# Tuning an antibody Fv against a bacterial Rop family protein

Target sequence: METEDTKAKLKKLNAQATGLKMDLHDLAEDLPTGWERIREVAEKTYQAYHDLDALRKQMAEADG

Starting Fv: VH: EVKLEESGGGLVQPGGSMKLSCAASGFTFSDERMNWVRQSPEKGLEWVAEIRSKEENYAIYYAESVKERFTILRDDSKSSVYLQMNSLRAEDTGIYYCSRDPYNPDTGGKHLFDVWGAGTTVTVSS VL: DIQMTQSPTSLSASVGETVTITCRTSENIEEMLTWYQQKQGKSPQVLVYNADDLEDGVPSRFSGSGSGTQYSLKINSLQPEDFGTYYCQHLYGTPYTFGGGTKLEIK

In silico complex, binder last:
Amino acid sequence: METEDTKAKLKKLNAQATGLKMDLHDLAEDLPTGWERIREVAEKTYQAYHDLDALRKQMAEADG
Amino acid sequence: EVKLEESGGGLVQPGGSMKLSCAASGFTFSDERMNWVRQSPEKGLEWVAEIRSKEENYAIYYAESVKERFTILRDDSKSSVYLQMNSLRAEDTGIYYCSRDPYNPDTGGKHLFDVWGAGTTVTVSS
Amino acid sequence: DIQMTQSPTSLSASVGETVTITCRTSENIEEMLTWYQQKQGKSPQVLVYNADDLEDGVPSRFSGSGSGTQYSLKINSLQPEDFGTYYCQHLYGTPYTFGGGTKLEIK
């Protein structure tokens, strides 16, 4: 895996995960308004962090 | 050409009400988060309110200083966002801008206010 | 609310110099920071987003950097048209607070 392409991918995925974390946070602050969106926003956030974690592990193995 | 044009500002007494409008063109309005930001010499730039995209079910957030006094609204059929301001105070005086945030949670990445209107001035004075 | 402390408040520099403006945040904003330029009588215009990504059409003499709670905007080879006020803003959840601004005057 190319290091510079992987670093760029990590940056983009980290920005996406952080944005979704903040969307989840904002949703929680506004409850009970928007409770219908809890599952959708939580699933997107989960998937973003799952993908981020997988990429970080992949990078740690390549460095090893 | 992407454009935002605010209107509706003017002079109003404390305790009064005013409705600002922002007409948008040149982009798919329902896909975008829209914001109001105000500016005064005393406080500089201050975020006021956000209404999120159709896909986000038009979720709305306010600055604490305006919560329960201001209402942000959008009409996607007219490509417009509005700010209803009630119980106005002297500290609400400023230039009010509407701005676009192209952030999309499905694509991530670009979170910024990339297009601003020229602003409309609100003066709250007795 | 995340406080945004911008420094310096004002700055004078000559054409051709390199200047740096800083923005410190009261908590980690995970690089969700945008820099704007506002010229006298005009609305703000974006320069840099996500801490270090240059907006299309912005001259390459502008660059952003930083992470966590400390961020910088650097302007290399300052030009007369760079006169104005610079603001940072975080986009790390609502409310999206701004820094107090840095007024850049050309000597």

The target is a Rop family plasmid primer RNA-binding protein, and the site lies on its helices. The light chain meets target Lys11, Thr18, Lys21, Met22 and Asp26. The heavy chain covers target Gly19 and Leu20, forms salt bridges with Asp23, Asp26 and Lys44, and reaches Asp30 and Arg37.

Every structure here is a model, and every binding outcome is computed rather than measured. Numbering runs sequentially along each chain, and residues not marked heavy or light belong to the target. Each mutant is built on the running best and replaces it only if predicted to bind better.

## The light chain along Thr18 to Asp26

The first mutant changes light methionine 32 to threonine in CDR-L1, where the methionine packs against Thr18. The mutation is predicted to leave the binder about as potent as the running best. The threonine only grazes Thr18, which suggests that this packing contributes little.

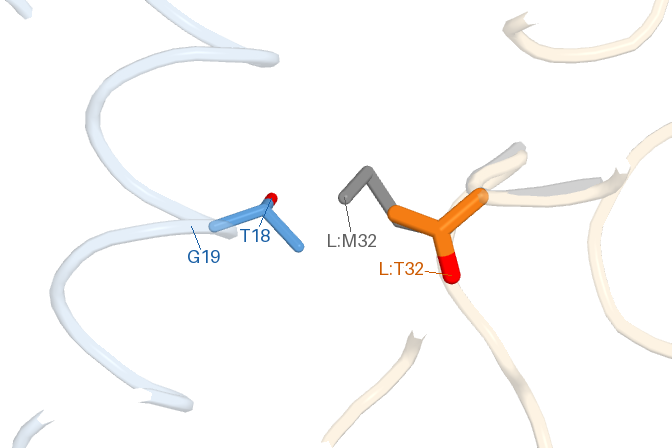
Light methionine 32 to threonine near Thr18 and Gly19, with the old side chain gray, the new one orange and target residues blue. In every panel, a dashed line is a polar contact in that particular model; the description keeps to bonds found in a majority of the models.

In CDR-L3, light tyrosine 92 rests on Thr18, Lys21 and Met22 and hydrogen-bonds to Lys21. What changing it to threonine does to predicted binding is reduce it sharply. The complex cannot be modelled reliably, perhaps because threonine is too short to cover this patch.

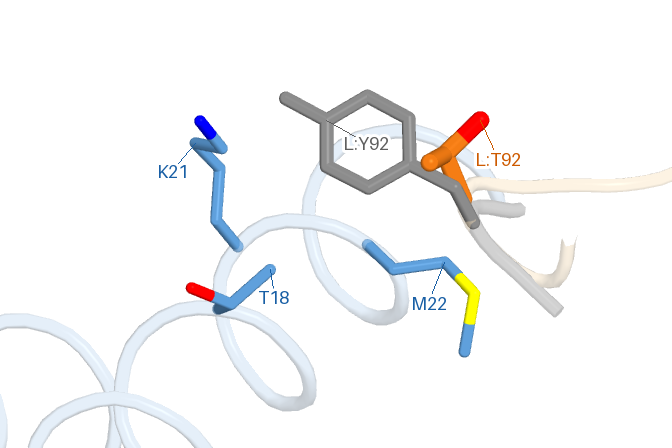
Light tyrosine 92 to threonine, with Thr18, Lys21 and Met22.

Light tyrosine 92 to valine puts a nonpolar side chain against the same residues. Its computed effect is to weaken binding greatly, again with no dependable binding arrangement. Valine and threonine share a short, branched shape, so lack of reach is a likelier cause than polarity.

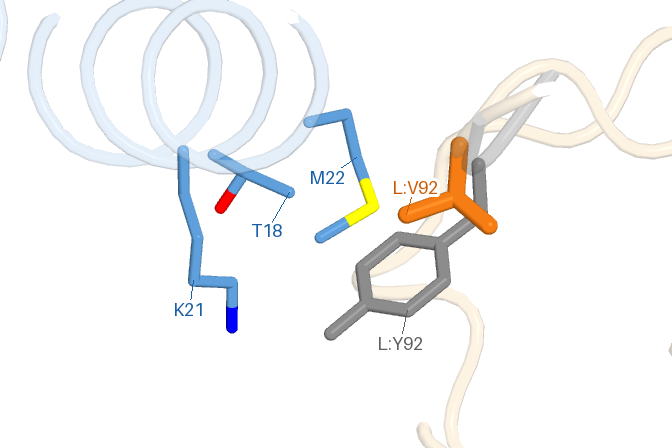
Light tyrosine 92 to valine, laid onto the earlier design's pose, with Thr18, Lys21 and Met22.

Nearby, light threonine 94 hydrogen-bonds to Asp26 through its backbone. If it changes to valine, the running best is expected to be roughly matched. Valine keeps the bond and adds packing against Asp26. A backbone bond needs no particular side chain, which may explain the tolerance.

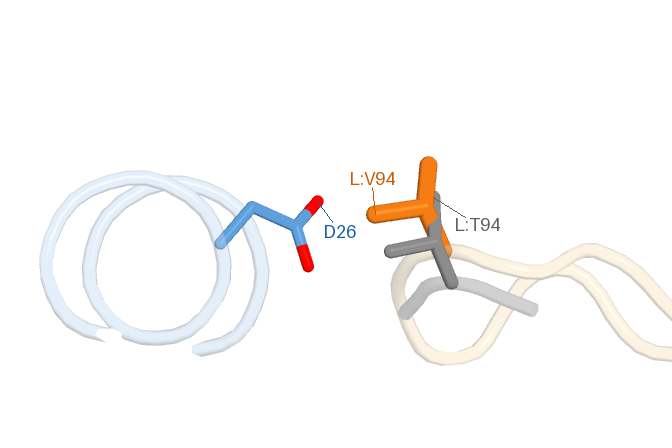
Light threonine 94 to valine beside Asp26.

## Heavy CDR-H3 over Gly19

Heavy tyrosine 103 lies against Gly19. Once it is changed to threonine, the Fv becomes a far weaker binder in the prediction, and its placement is uncertain. Glycine has no side chain and leaves an open patch on a helix, which a broad ring can probably cover better than a small residue.

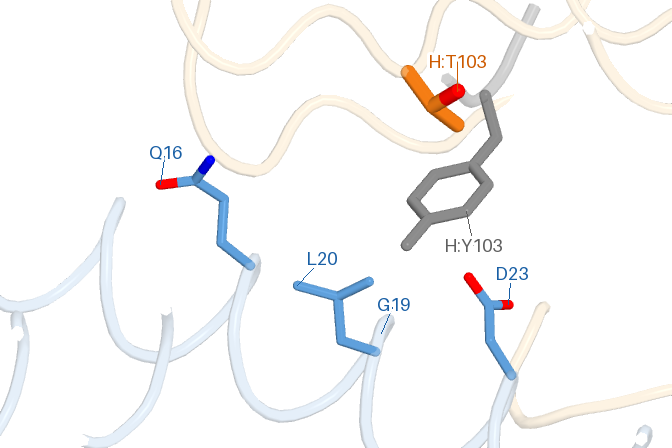
Heavy tyrosine 103 to threonine, with Gln16, Gly19, Leu20 and Asp23.

Heavy tyrosine 103 to leucine offers Gly19 a branched hydrocarbon instead. In its presence, modelled binding appears greatly diminished. No trustworthy complex emerges, suggesting that hydrophobicity alone is not enough.

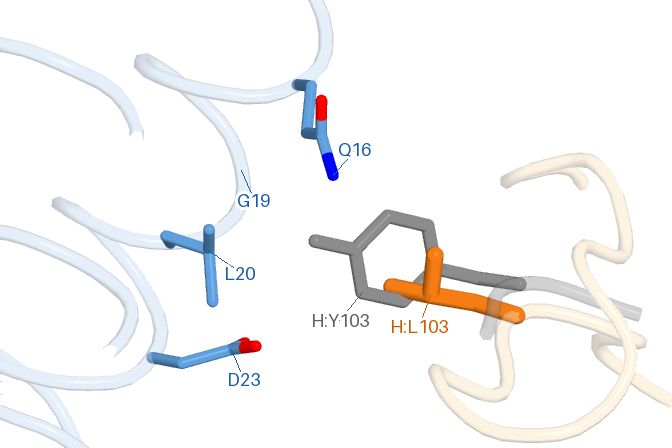
Heavy tyrosine 103 to leucine, laid onto the earlier design's pose, with Gln16, Gly19, Leu20 and Asp23.

Heavy tyrosine 103 to methionine gives the Gly19 contact a long, flexible side chain. It is predicted to render the binder much less potent, and it too lacks a reliable pose. All three replacements remove a flat ring and its hydroxyl, so either feature or both may matter.

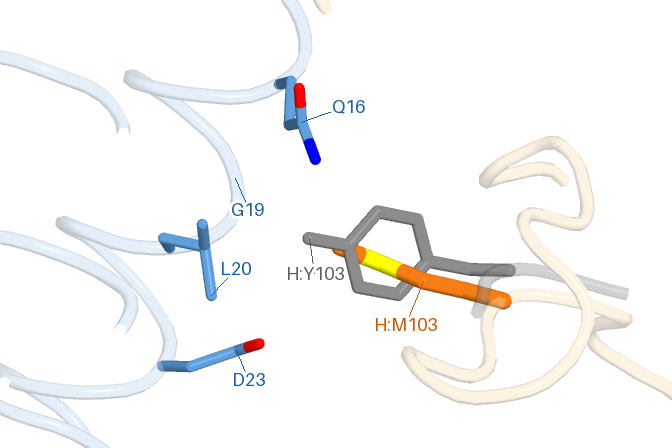
Heavy tyrosine 103 to methionine, laid onto the earlier design's pose, with Gln16, Gly19, Leu20 and Asp23.

## Light CDR-L3 around Met22

Light glycine 93 only brushes Met22 and Asp26. What changing it to tyrosine does to computed binding is improve it, and this mutant becomes the running best. The ring packs on Met22 and His25, likely filling space that glycine leaves empty. The gain comes even though light Tyr92 loses its hydrogen bond to Lys21.

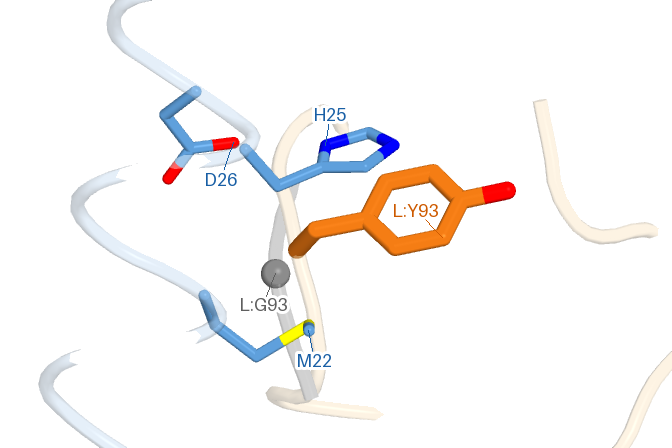
Light glycine 93 to tyrosine, with Met22, His25 and Asp26.

Light tyrosine 92, now packing mainly on Met22, is changed to tryptophan. The mutation is predicted to leave binding essentially as it is, so it is not kept. Tryptophan spans Thr18, Lys21 and Met22, and the heavy chain gains contacts with Met22 and the Leu27 backbone. However, light Glu30 loses its salt bridge to Lys21 and light Met32 leaves Thr18, so gains and losses may cancel.

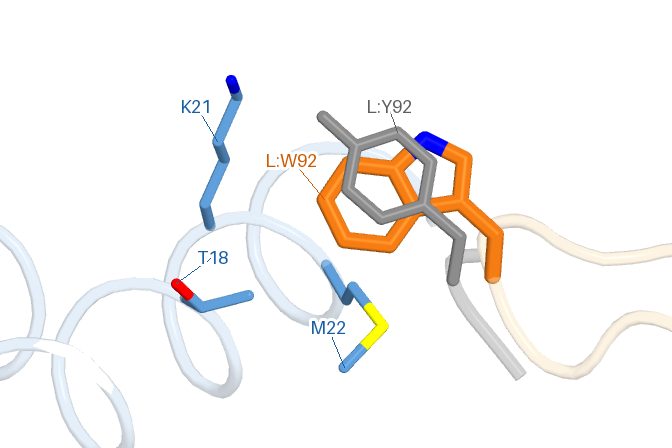
Light tryptophan replacing tyrosine 92, with Thr18, Lys21 and Met22.

Light tyrosine 92 to arginine brings a charge to the Met22 contact. If it goes ahead, the running best is expected to remain by far the better binder. The mutant has no credible modelled arrangement. Arginine has length, but its positive charge probably sits poorly beside Lys21 and nonpolar Met22.

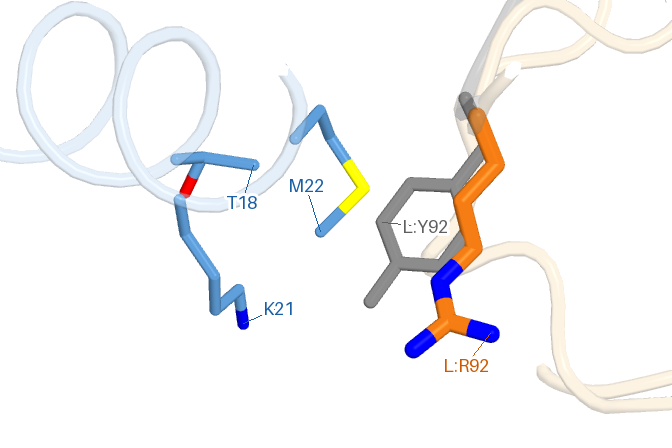
Light tyrosine 92 to arginine, with Thr18, Lys21 and Met22.

Light tyrosine 93 covers Met22 and His25. Once it is changed to arginine, the Fv is predicted to become a weaker binder. Arginine keeps Met22 but not His25, and light Thr94 loses its hold on Asp26. The bond from light Tyr92 to Lys21 returns, but apparently cannot make up for these losses.

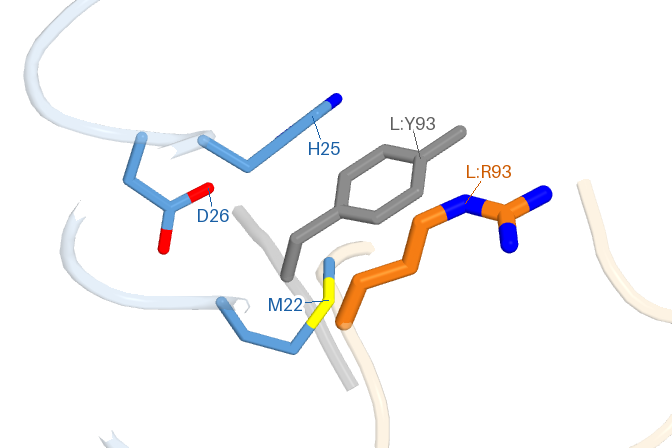
Light tyrosine 93 to arginine, with Met22, His25 and Asp26.

## Heavy CDR-H2 beside Arg37 and Glu40

In the running best, heavy asparagine 57 hydrogen-bonds to Glu40. With serine in its place, modelled binding appears enhanced, and this mutant becomes the running best. Serine makes only glancing contact with Arg37 and Glu40, so the contacts do not explain the gain. A smaller side chain may simply fit more easily.

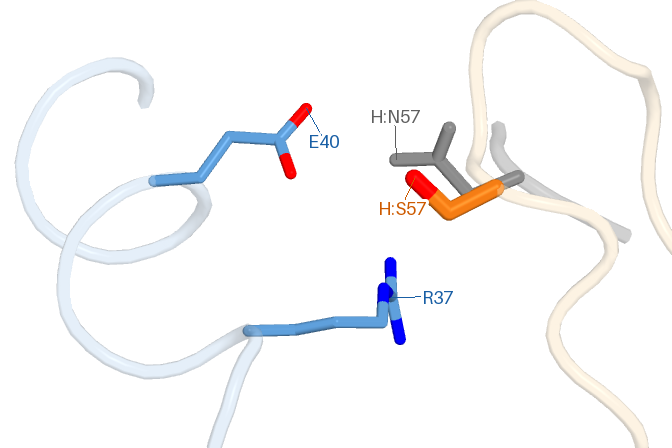
Heavy asparagine 57 to serine, with Arg37 and Glu40.

## Heavy CDR-H3 and its neighbors

Heavy aspartate 101 has no lasting contact with the target. Changing it to asparagine is predicted to leave the binder about equally potent. Asparagine also stays clear of the target. Contacts shift elsewhere, with the heavy Pro105 backbone bonding to Gln16 and light Asp52 pairing with Lys11, but bring no net benefit.

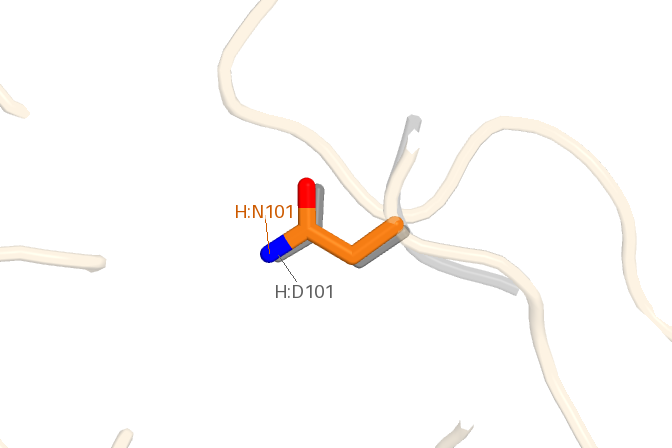
Heavy aspartate 101 to asparagine, with no target residue close enough to be drawn.

Heavy proline 105 packs on Gly19 and Leu20. What changing it to glutamine does to predicted binding is essentially nothing, and proline stays. Glutamine hydrogen-bonds to Arg37 and Glu40 and packs on Lys44, while heavy Tyr103 gains bonds to Asp23 and the Leu20 backbone. These may be offset as heavy Lys67 loses its salt bridge to Asp30 and heavy Asp106 loses contacts with Gln16 and Lys44.

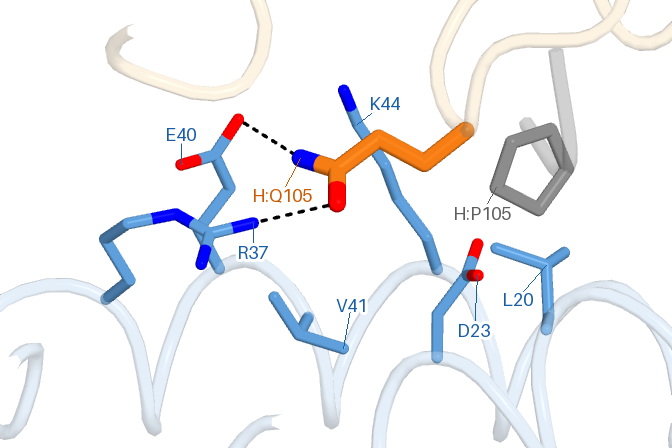
Heavy proline 105 to glutamine, with the old binder laid onto the new pose, near Leu20, Asp23, Arg37, Glu40, Val41 and Lys44.

One mutant combines heavy aspartate 106 to valine, heavy glycine 108 to serine and light tyrosine 92 to leucine. The aspartate forms a salt bridge with Lys44 and a backbone bond to Gln16, the glycine skims Gln16, and the tyrosine packs on Met22. Together the mutations leave computed binding about as it is, and none is kept.

The valine trades Lys44 for packing on Leu20 and retains the backbone bond. The serine makes only faint contacts, and the leucine still packs on Met22. Their separate effects are unknown, but in this setting light position 92 can do without a ring.

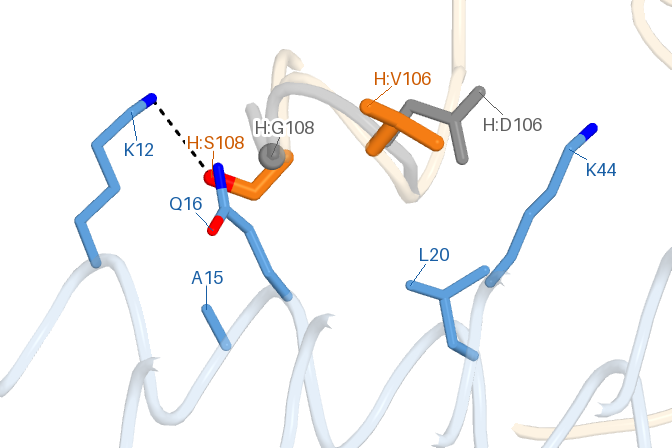
Heavy aspartate 106 to valine and heavy glycine 108 to serine, with Lys12, Ala15, Gln16, Leu20 and Lys44.

Another mutant combines heavy arginine 52 to lysine, heavy proline 105 to glutamine and heavy lysine 110 to tyrosine. The arginine, in CDR-H2, forms salt bridges with Asp23 and Asp26, the proline rests on Gly19 and Leu20, and the lysine makes no sustained contact. If these go ahead, the running best is expected to be outperformed, so all three are kept.

Heavy Lys52 pairs with Asp23 alone, heavy Gln105 packs on Gln16 and Leu20, and heavy Tyr110 reaches Lys12. Heavy Tyr61 and heavy Tyr103 gain bonds to the target backbone, while heavy Asp106 loses contacts. Swapping a lysine for a ring beside positive Lys12 plausibly helps, but no single mutation can be credited, and the glutamine alone gives no predicted gain.

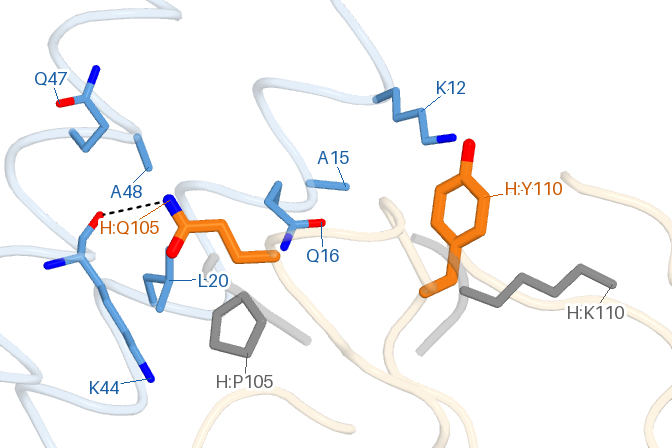
Heavy proline 105 to glutamine and heavy lysine 110 to tyrosine, with the old binder laid onto the new pose, near Lys12, Ala15, Gln16, Leu20, Lys44, Gln47 and Ala48.

## The overall best design

This last mutant is the best overall, carrying light Tyr93 and heavy Lys52, Ser57, Gln105 and Tyr110. It is predicted to bind far better than the starting Fv, and its interface is modelled with confidence.

Final Fv: VH: EVKLEESGGGLVQPGGSMKLSCAASGFTFSDERMNWVRQSPEKGLEWVAEIKSKEESYAIYYAESVKERFTILRDDSKSSVYLQMNSLRAEDTGIYYCSRDPYNQDTGGYHLFDVWGAGTTVTVSS VL: DIQMTQSPTSLSASVGETVTITCRTSENIEEMLTWYQQKQGKSPQVLVYNADDLEDGVPSRFSGSGSGTQYSLKINSLQPEDFGTYYCQHLYYTPYTFGGGTKLEIK

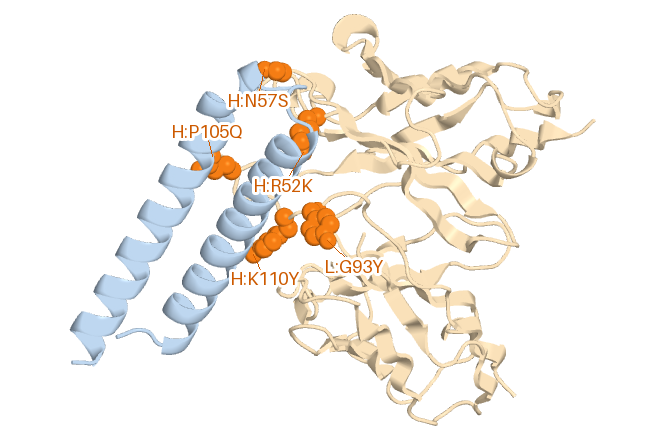
The final complex, with the target pale blue, the binder pale orange and side chains that differ from the start as orange spheres.

## What this target wants from a binder

The predictions favor broad side chains laid along the helix from Thr18 to His25. Heavy position 103 wants tyrosine over Gly19, and light position 93 does best with tyrosine on Met22 and His25. Light position 92 needs a sizable uncharged residue: tyrosine, tryptophan or, in the one combination tried, leucine.

Around this core, the favored model pairs opposite charges. Heavy Arg33 and heavy Lys52 meet Asp23, heavy Lys67 meets Asp30, and acidic binder residues meet Lys11, Lys21 and Lys44. The predictions also favor serine over asparagine at heavy 57, and heavy Lys52, Gln105 and Tyr110 as a set. Light 32, light 94 and heavy 101 tolerate the changes tried.

The predictions argue against threonine, leucine or methionine at heavy 103, short branched residues at light 92, and arginine at light 92 or 93. They also caution against judging a mutation by its new contacts alone, since a gain in one loop often comes with a loss in another.